# Interface edits in a minibinder against a DUF2470 protein

The target was a DUF2470 domain-containing protein from an unclassified Picosynechococcus.

Target sequence: MSEIITSAVSDRICNHMNKDHGDAVLLYAKHFGQCHRAEAAKMLSLDETGMALEVTDTTGTEAVRIPFPKTLANAKEAHTVLVEMMQAAQGNPT

Starting binder: MSEEEKRDFELDKEFEKAFDNPELLALFGEIFDIILEKLVLRYKANHTKSKFKKRKYLKRIREMQKKLNKVFKEYYKLYLKKKKELEANQ

Predicted complex (target, then binder):
Amino acid sequence: MSEIITSAVSDRICNHMNKDHGDAVLLYAKHFGQCHRAEAAKMLSLDETGMALEVTDTTGTEAVRIPFPKTLANAKEAHTVLVEMMQAAQGNPT
Amino acid sequence: MSEEEKRDFELDKEFEKAFDNPELLALFGEIFDIILEKLVLRYKANHTKSKFKKRKYLKRIREMQKKLNKVFKEYYKLYLKKKKELEANQ
Repeated sequence: MSEIITSAVSDRICNHMNKDHGDAVLLYAKHFGQCHRAEAAKMLSLDETGMALEVTDTTGTEAVRIPFPKTLANAKEAHTVLVEMMQAAQGNPT
Repeated sequence: MSEEEKRDFELDKEFEKAFDNPELLALFGEIFDIILEKLVLRYKANHTKSKFKKRKYLKRIREMQKKLNKVFKEYYKLYLKKKKELEANQ
């Protein structure tokens, strides 16, 4: 069994992000997912290569896949890459 | 892959062996929460047209940086202690 990102780890991270960091999840959708009109987003899952978001706007809800800039080696790197992506969003105007 | 990336991977494997340490996990979670919220506040500060809101966001960022400095010291100290304990058991 892979110890990189299990479904239990994915669920724990997604629940935490949705509960405490909803603004960050929305920004991932807007900046990296090109969902410029998004009003809300939820993190559905993540694995070693990226994350799946549920994105909502006035027209409805859709699933969007956002790749990570690297393949994760472990669960700690999931938190690191989420921070790194938010840092990158600071320097890249949209 | 850089030498720094290879070393970080090796450190993460040692951290996984200590994964059941609840104090270390709690401090890691607190650091992540503070860092991510600071970055979101910075984004909001850079994208608001309101000078009043920008000032409020920047003030909150400074307050959170002070908290981050304290928590990071605790995390790093405990991390090094646990890393040395794992190396001594080998």

All structures and binding effects here were predicted by computation, and only experiments could confirm them.

## Step 1: D33N

D33N was predicted to diminish binding sharply relative to the starting design. On the binder's second helix, D33 had hydrogen-bonded to target H16 and H21 while resting against H21. Asparagine is nearly the same size, but it lacks the charge and replaces an acceptor oxygen with a donor group, so the histidines probably favored a carboxylate. The variant could not be placed reliably on the target, and the start remained the running best.

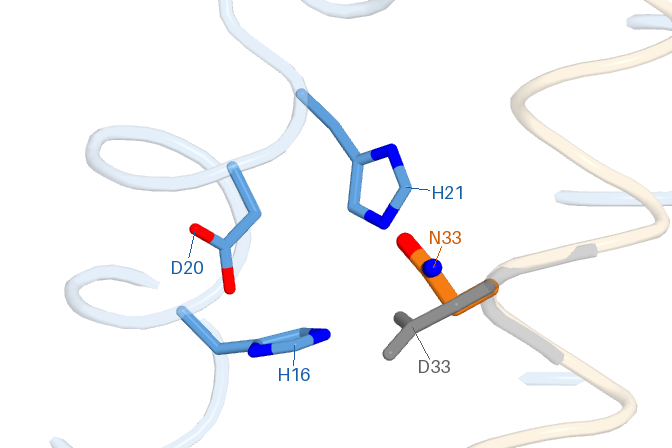
D33N laid onto the earlier pose, with the old side chain in gray, the new one in orange and target H16, D20 and H21 in blue. The close-ups each come from a single predicted structure, whose polar contacts are dashed; the description keeps to bonds found in a majority of the models.

## Step 2: Y43M/K44Y

Y43M/K44Y came out far behind in the prediction and was dropped. Binder Y43 had lain against target L27 and A89, with a backbone hydrogen bond to Q90, and binder K44 had formed a salt bridge with target D23. The pair removed a ring at one position and a positive charge at the next. With no dependable model of the new complex, neither change could be singled out.

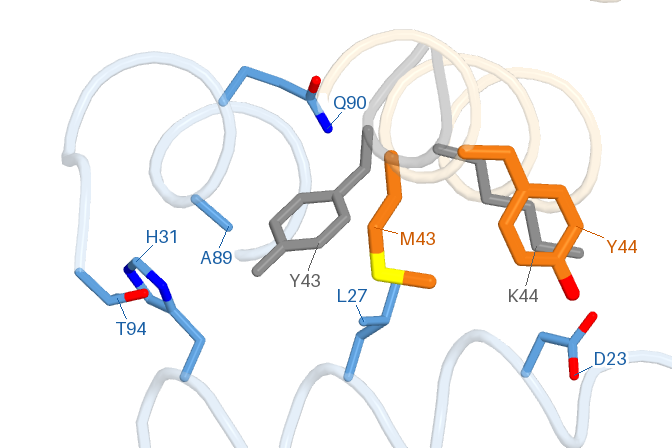
Y43M/K44Y superimposed on the earlier pose, near target D23, L27, A89 and Q90.

## Step 3: D12E

With D12E, the modelled interface improved, and this variant became the running best. D12, on the binder's first helix, had made a salt bridge with target K76, whereas E12 touched and hydrogen-bonded to target T80. Binder F9 also gained contact with target V83 and E84, as did binder M1 with target Q87. Since the charge was unchanged, the extra methylene may have let the first helix settle more favorably along the target.

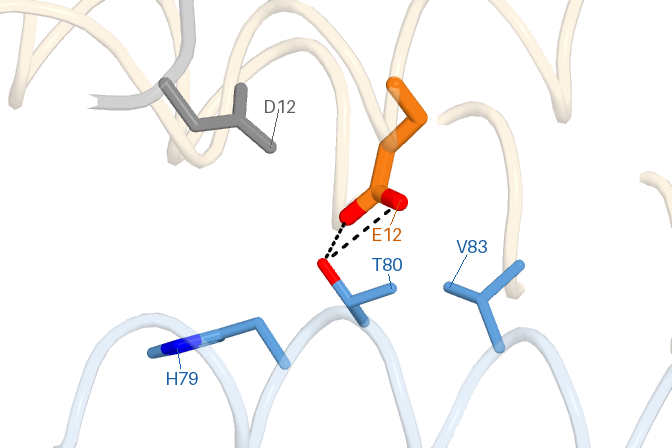
D12E beside target H79, T80 and V83, with the old binder laid onto the new pose.

## Step 4: F9P

F9P left predicted binding about the same and was not kept. The binder's F9 ring had covered target V83, E84 and Q87, while proline found no lasting contact. The hydrogen bond from binder E12 to target T80 disappeared too. Proline also tends to disturb helices, so the neutral outcome was hard to explain from these changes.

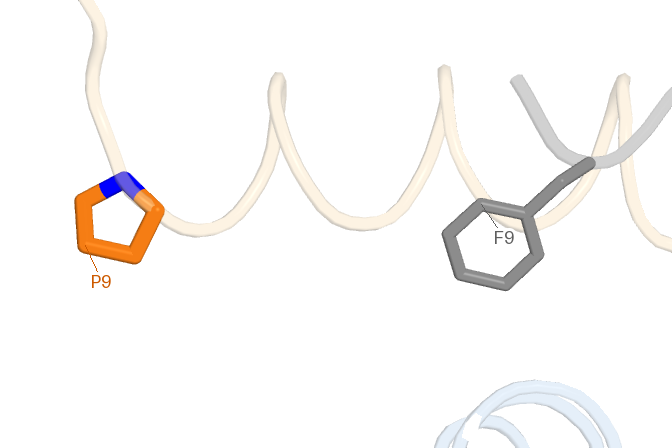
F9P, with the old binder laid onto the new pose.

## Step 5: L39W

The modelled interface deteriorated with L39W, so leucine stayed. Binder L39 had nestled against target M86, Q87 and Q90, with a backbone hydrogen bond to Q90. Tryptophan kept those neighbors but lost the bond, and binder F9 came away from target V83 and Q87. The bulky indole may have shifted the binder, at a cost that a new contact between binder F19 and target K76 did not repay.

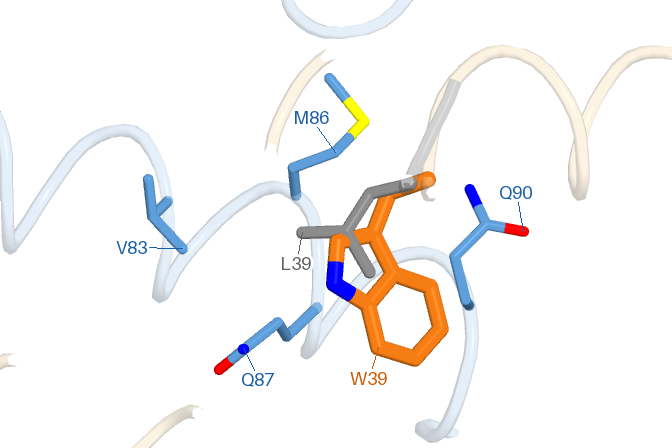
L39W among target V83, M86, Q87 and Q90.

## Step 6: F28L/L36F

F28L/L36F fell far behind the running best in the prediction. Binder F28 had leaned on target H79, and binder L36 had sat among target M17, H21, A24 and M86. No convincing bound arrangement emerged for the variant. A rigid ring at 36 might have crowded its site, or leucine at 28 might have covered the histidine poorly, but the edits were not tested separately.

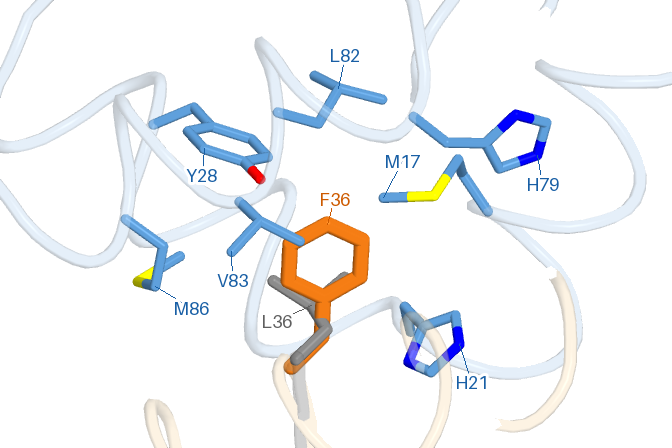
L36F placed on the earlier pose, with target residues including M17, H21, L82 and M86.

## Step 7: E12K

E12K came out level in the prediction, and E12 was retained. Lysine exchanged the hydrogen bond to target T80 for contact with target V83. Binder E16 also lost its contacts with target E77, including both a hydrogen bond and a close approach of like charges. That a charge reversal was tolerated suggested that reach mattered more than charge at position 12.

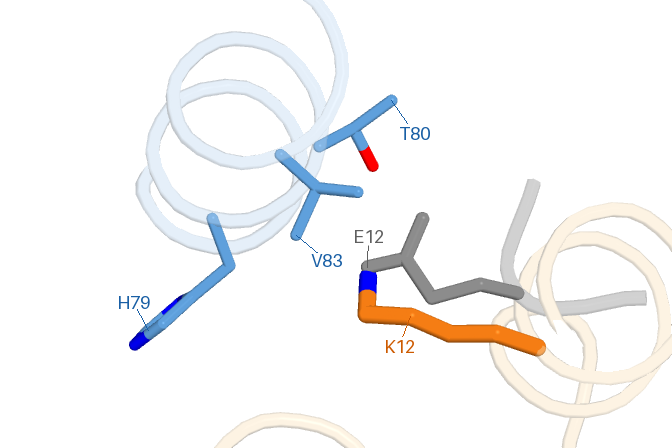
E12K next to target H79, T80 and V83.

## Step 8: M1H

M1H made no appreciable difference to predicted binding and was set aside. The binder's first residue touched target Q87 as either methionine or histidine, although binder E16 lost contact with target T80. This fitted a loosely constrained chain end, where quite different side chains can serve equally well.

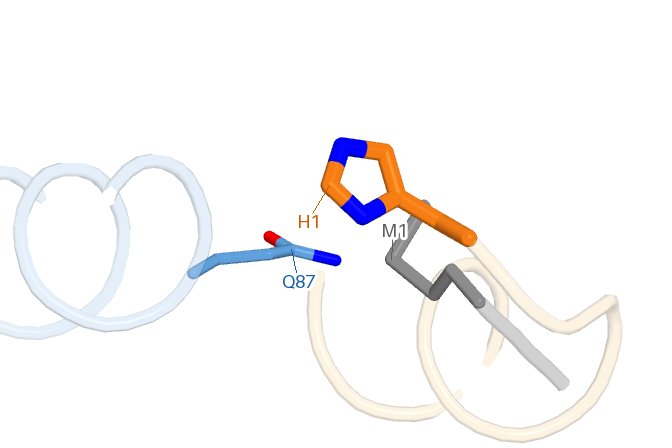
The binder's M1H edit beside target Q87.

## Step 9: D20P/L39R

D20P/L39R was predicted to diminish binding greatly and was discarded. D20, in a binder loop, had hydrogen-bonded to the backbone of target M1 and S2 and paired with target K76. Proline could not supply those side-chain interactions, while arginine at 39 brought a long, charged group to the position facing target M86. Either could have hurt, and the variant's placement was too uncertain to tell.

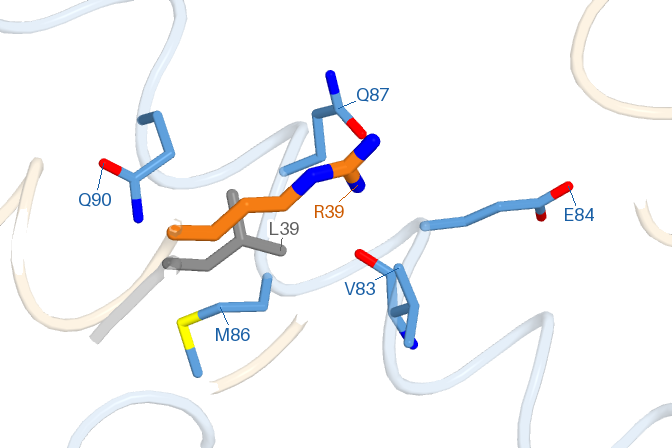
L39R overlaid on the earlier pose, near target V83, M86, Q87 and Q90.

## Step 10: F32M/D33S

With F32M/D33S, the modelled interface deteriorated severely, leaving the running best unchanged. Binder F32 had spanned target H16, M17, H79, L82 and V83, right beside the histidine contacts of binder D33. Methionine lacks the broad aromatic face, and serine is shorter than aspartate and uncharged. As with D33N, no trustworthy binding position was found, so losing the carboxylate might have been enough, and the cost of F32M itself remained unknown.

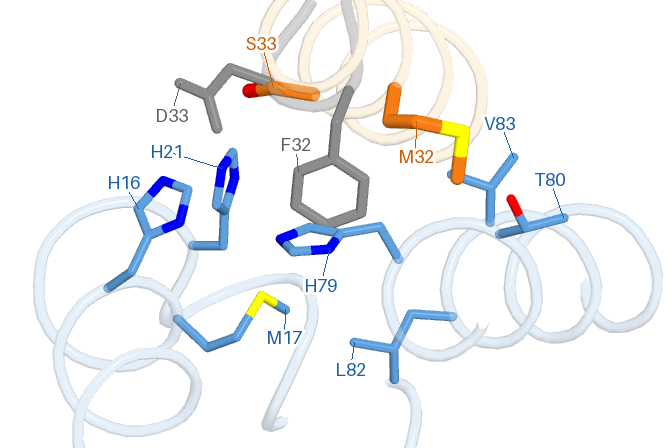
F32M/D33S laid onto the earlier pose, with target H16, M17, H21, H79, L82 and V83.

## Step 11: L25D

L25D was predicted to boost binding substantially, and it joined D12E in the running best. On the binder's second helix, L25 had simply rested against target K76. Aspartate formed a salt bridge with that lysine, touched target M1 and hydrogen-bonded to its backbone. This polar corner of the target apparently suited a short carboxylate better than a hydrocarbon. Elsewhere, binder K13 gained a salt bridge with target E84, while binder E16 lost its hold on target T80.

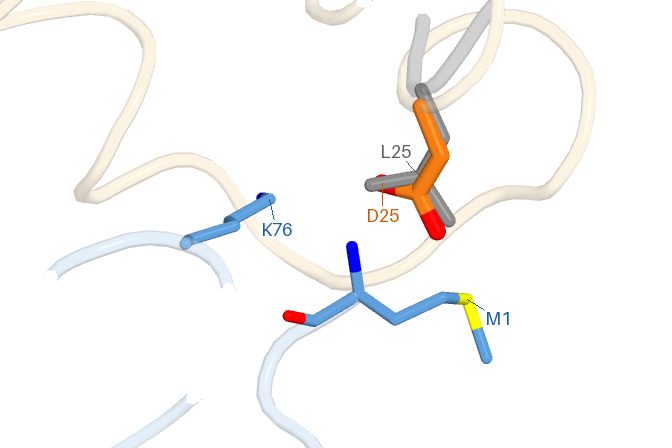
L25D with target M1 and K76.

## Step 12: E12M/Y43N

E12M/Y43N came out ahead in the prediction, and both edits were carried forward. Binder M12 gave up the hydrogen bond to target T80 but spread across H79, T80 and V83, a plausible fit for a flexible, nonpolar chain. Binder N43 kept the contact with target L27 and the backbone hydrogen bond to Q90, losing tyrosine's bond to H31.

Binder F9 also gained contact with target T80 and E84, while binder K13 lost its salt bridge. The broader packing made methionine a tempting explanation, but neither edit was isolated.

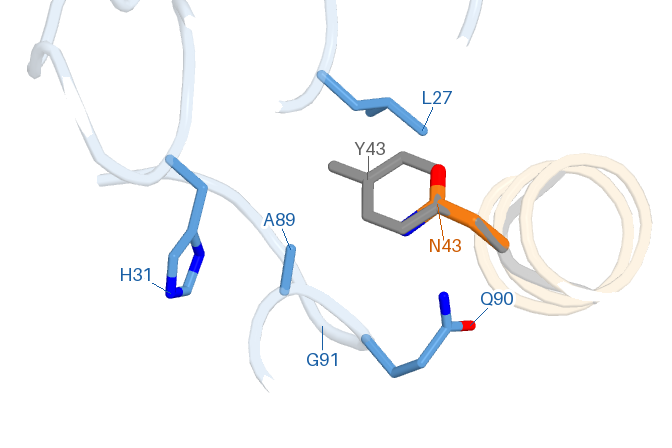
Y43N near target L27, H31, A89 and Q90.

## Step 13: K44V

Predicted binding held steady with K44V, which was not adopted. Valine removed the salt bridge from binder K44 to target D23 and made no consistent contact of its own. That ion pair probably contributed little, as often happens when water competes for both charges.

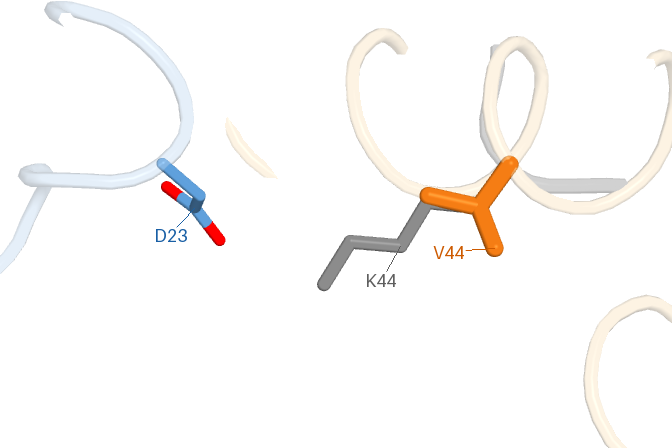
K44V opposite target D23.

## Step 14: N43E

N43E roughly tied with the running best in the prediction, so N43 stayed. Glutamate still touched target L27 and hydrogen-bonded to target H31, but the backbone bond to Q90 was gone, as was the contact between binder V40 and target M86. The gains and losses may have cancelled.

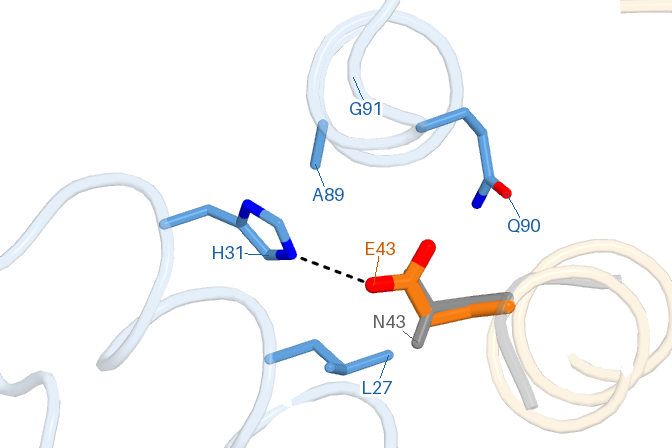
N43E alongside target L27, H31 and Q90.

## Step 15: F9Y

F9Y neither boosted nor diminished predicted binding noticeably, and phenylalanine was kept. The tyrosine ring stayed on target V83, E84 and Q87, adding a hydrogen bond to E84 but losing contact with T80. Together with the proline result, this suggested that binder position 9 mattered less than its contacts implied.

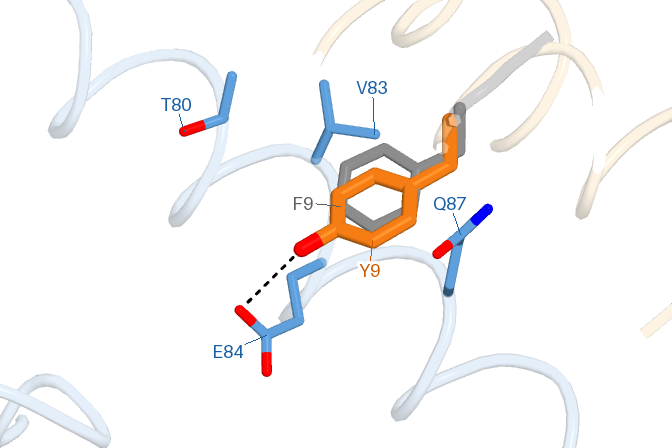
F9Y with target T80, V83, E84 and Q87.

## Step 16: D25E/L39F

D25E/L39F made the modelled interface deteriorate markedly and was rejected. Binder D25 had hydrogen-bonded to the backbone of target M1, whereas E25 only grazed target M1 and S2. Binder F39 kept leucine's contacts and added packing against target V83 and Q90, yet binder M12 and E16 both lost packing against target T80. Glutamate may have been too long for the backbone bond, or the ring may have displaced the first helix, as suspected for tryptophan.

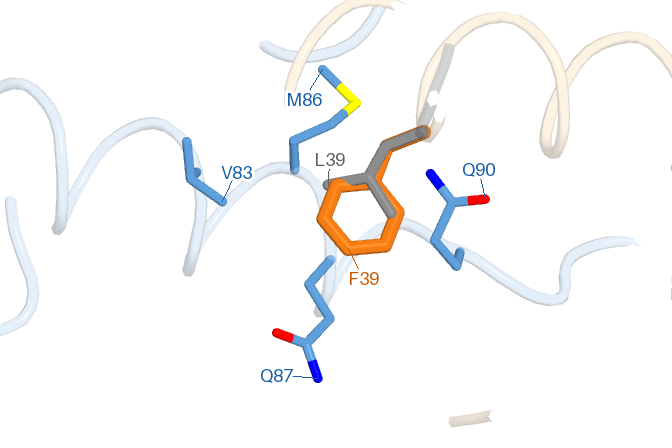
L39F beside target V83, M86, Q87 and Q90.

## Step 17: N43D

The prediction was essentially unchanged by N43D, and the running best stood. Aspartate stayed against target L27 without the backbone hydrogen bond to Q90, and binder V40 lost contact with target M86. Exchanging amide and acid seemed to matter little here, in contrast to binder position 33.

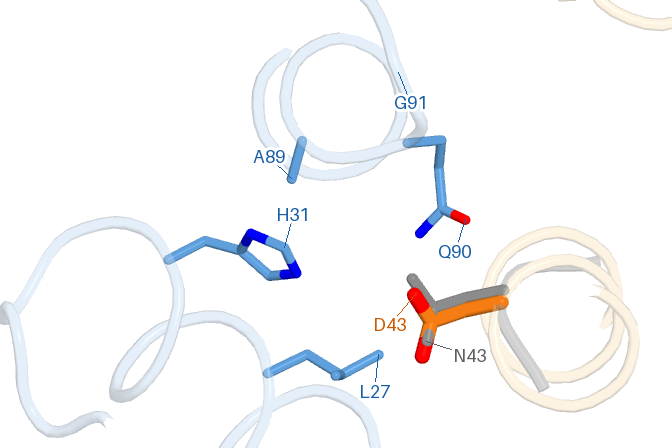
N43D near target L27, H31 and Q90.

## Step 18: V40I/H47R

V40I/H47R came out about even in the prediction and was not carried forward. Like valine, binder I40 touched target A24 and M86, but it traded L27 for D23. Binder H47 had only brushed target N92, and arginine did little more at target P93 and T94. Binder N43 again lost its backbone bond to target Q90, with no evident net cost.

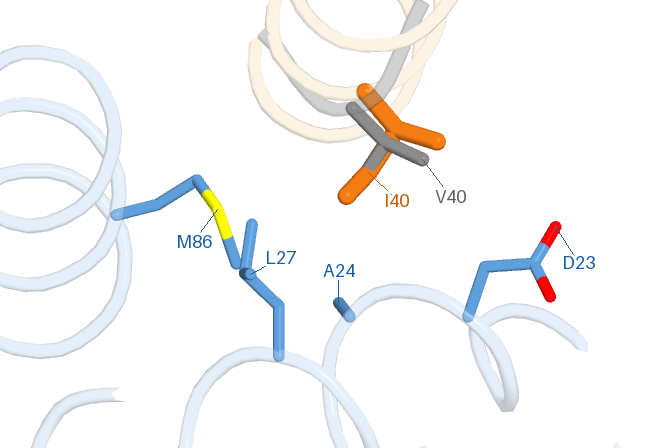
V40I among target D23, A24, L27 and M86.

## Step 19: D25R/E37D

D25R/E37D was predicted to diminish binding and was dropped. Binder R25 lost aspartate's bond to the backbone of target M1 and found no stable partner, perhaps because it was long and shared the charge of nearby target K76. Binder D37 hydrogen-bonded to target H21, which E37 had scarcely reached. Position 25 looked the likelier cause, although the paired edits left that unproven.

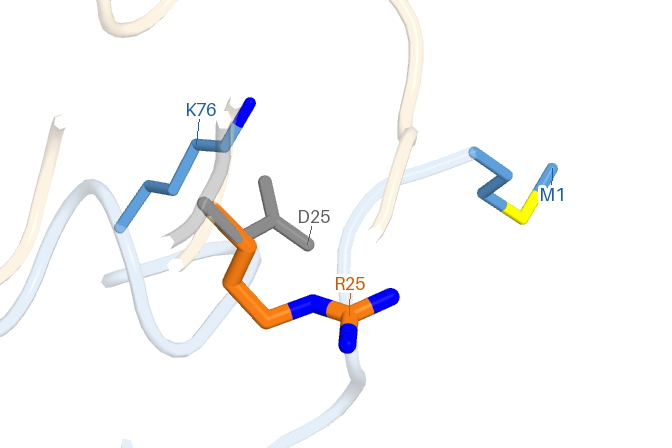
D25R with target M1 and K76.

## The best design and what the predictions favored

The overall best was the design from step 12, carrying D12M/L25D/Y43N. It came out far ahead of the start in the prediction, with a confidently modelled interface.

Final binder: MSEEEKRDFELMKEFEKAFDNPELDALFGEIFDIILEKLVLRNKANHTKSKFKKRKYLKRIREMQKKLNKVFKEYYKLYLKKKKELEANQ

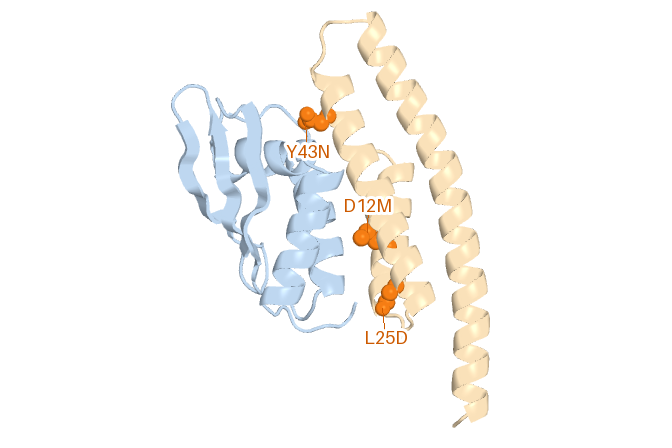
The whole final complex, with the target in pale blue, the binder in pale orange and the side chains changed by D12M/L25D/Y43N as orange spheres.

The predictions favored a nonpolar face on the binder's second helix, where F28, F32, I35, L36, L39 and V40 covered the target surface around M17, A24, H79, V83 and M86. Two binder aspartates had the clearest support from single edits: D33 at target H16 and H21, and D25 at the target's N-terminus. The bond from D25 to the backbone of target M1 persisted in the best design, although its salt bridge with target K76 did not. At binder position 12, side chains longer than aspartate were preferred near target T80 and V83, with methionine doing best in combination with N43.

Binder positions 1, 9 and 44 tolerated the single edits tried, and position 43 accepted asparagine, aspartate or glutamate. The predictions argued against removing the charge at 33 or replacing D25 with a longer or nonpolar residue. They also disfavored enlarging L39 and changing F28, F32 or L36, although apart from L39W that evidence came only from paired edits.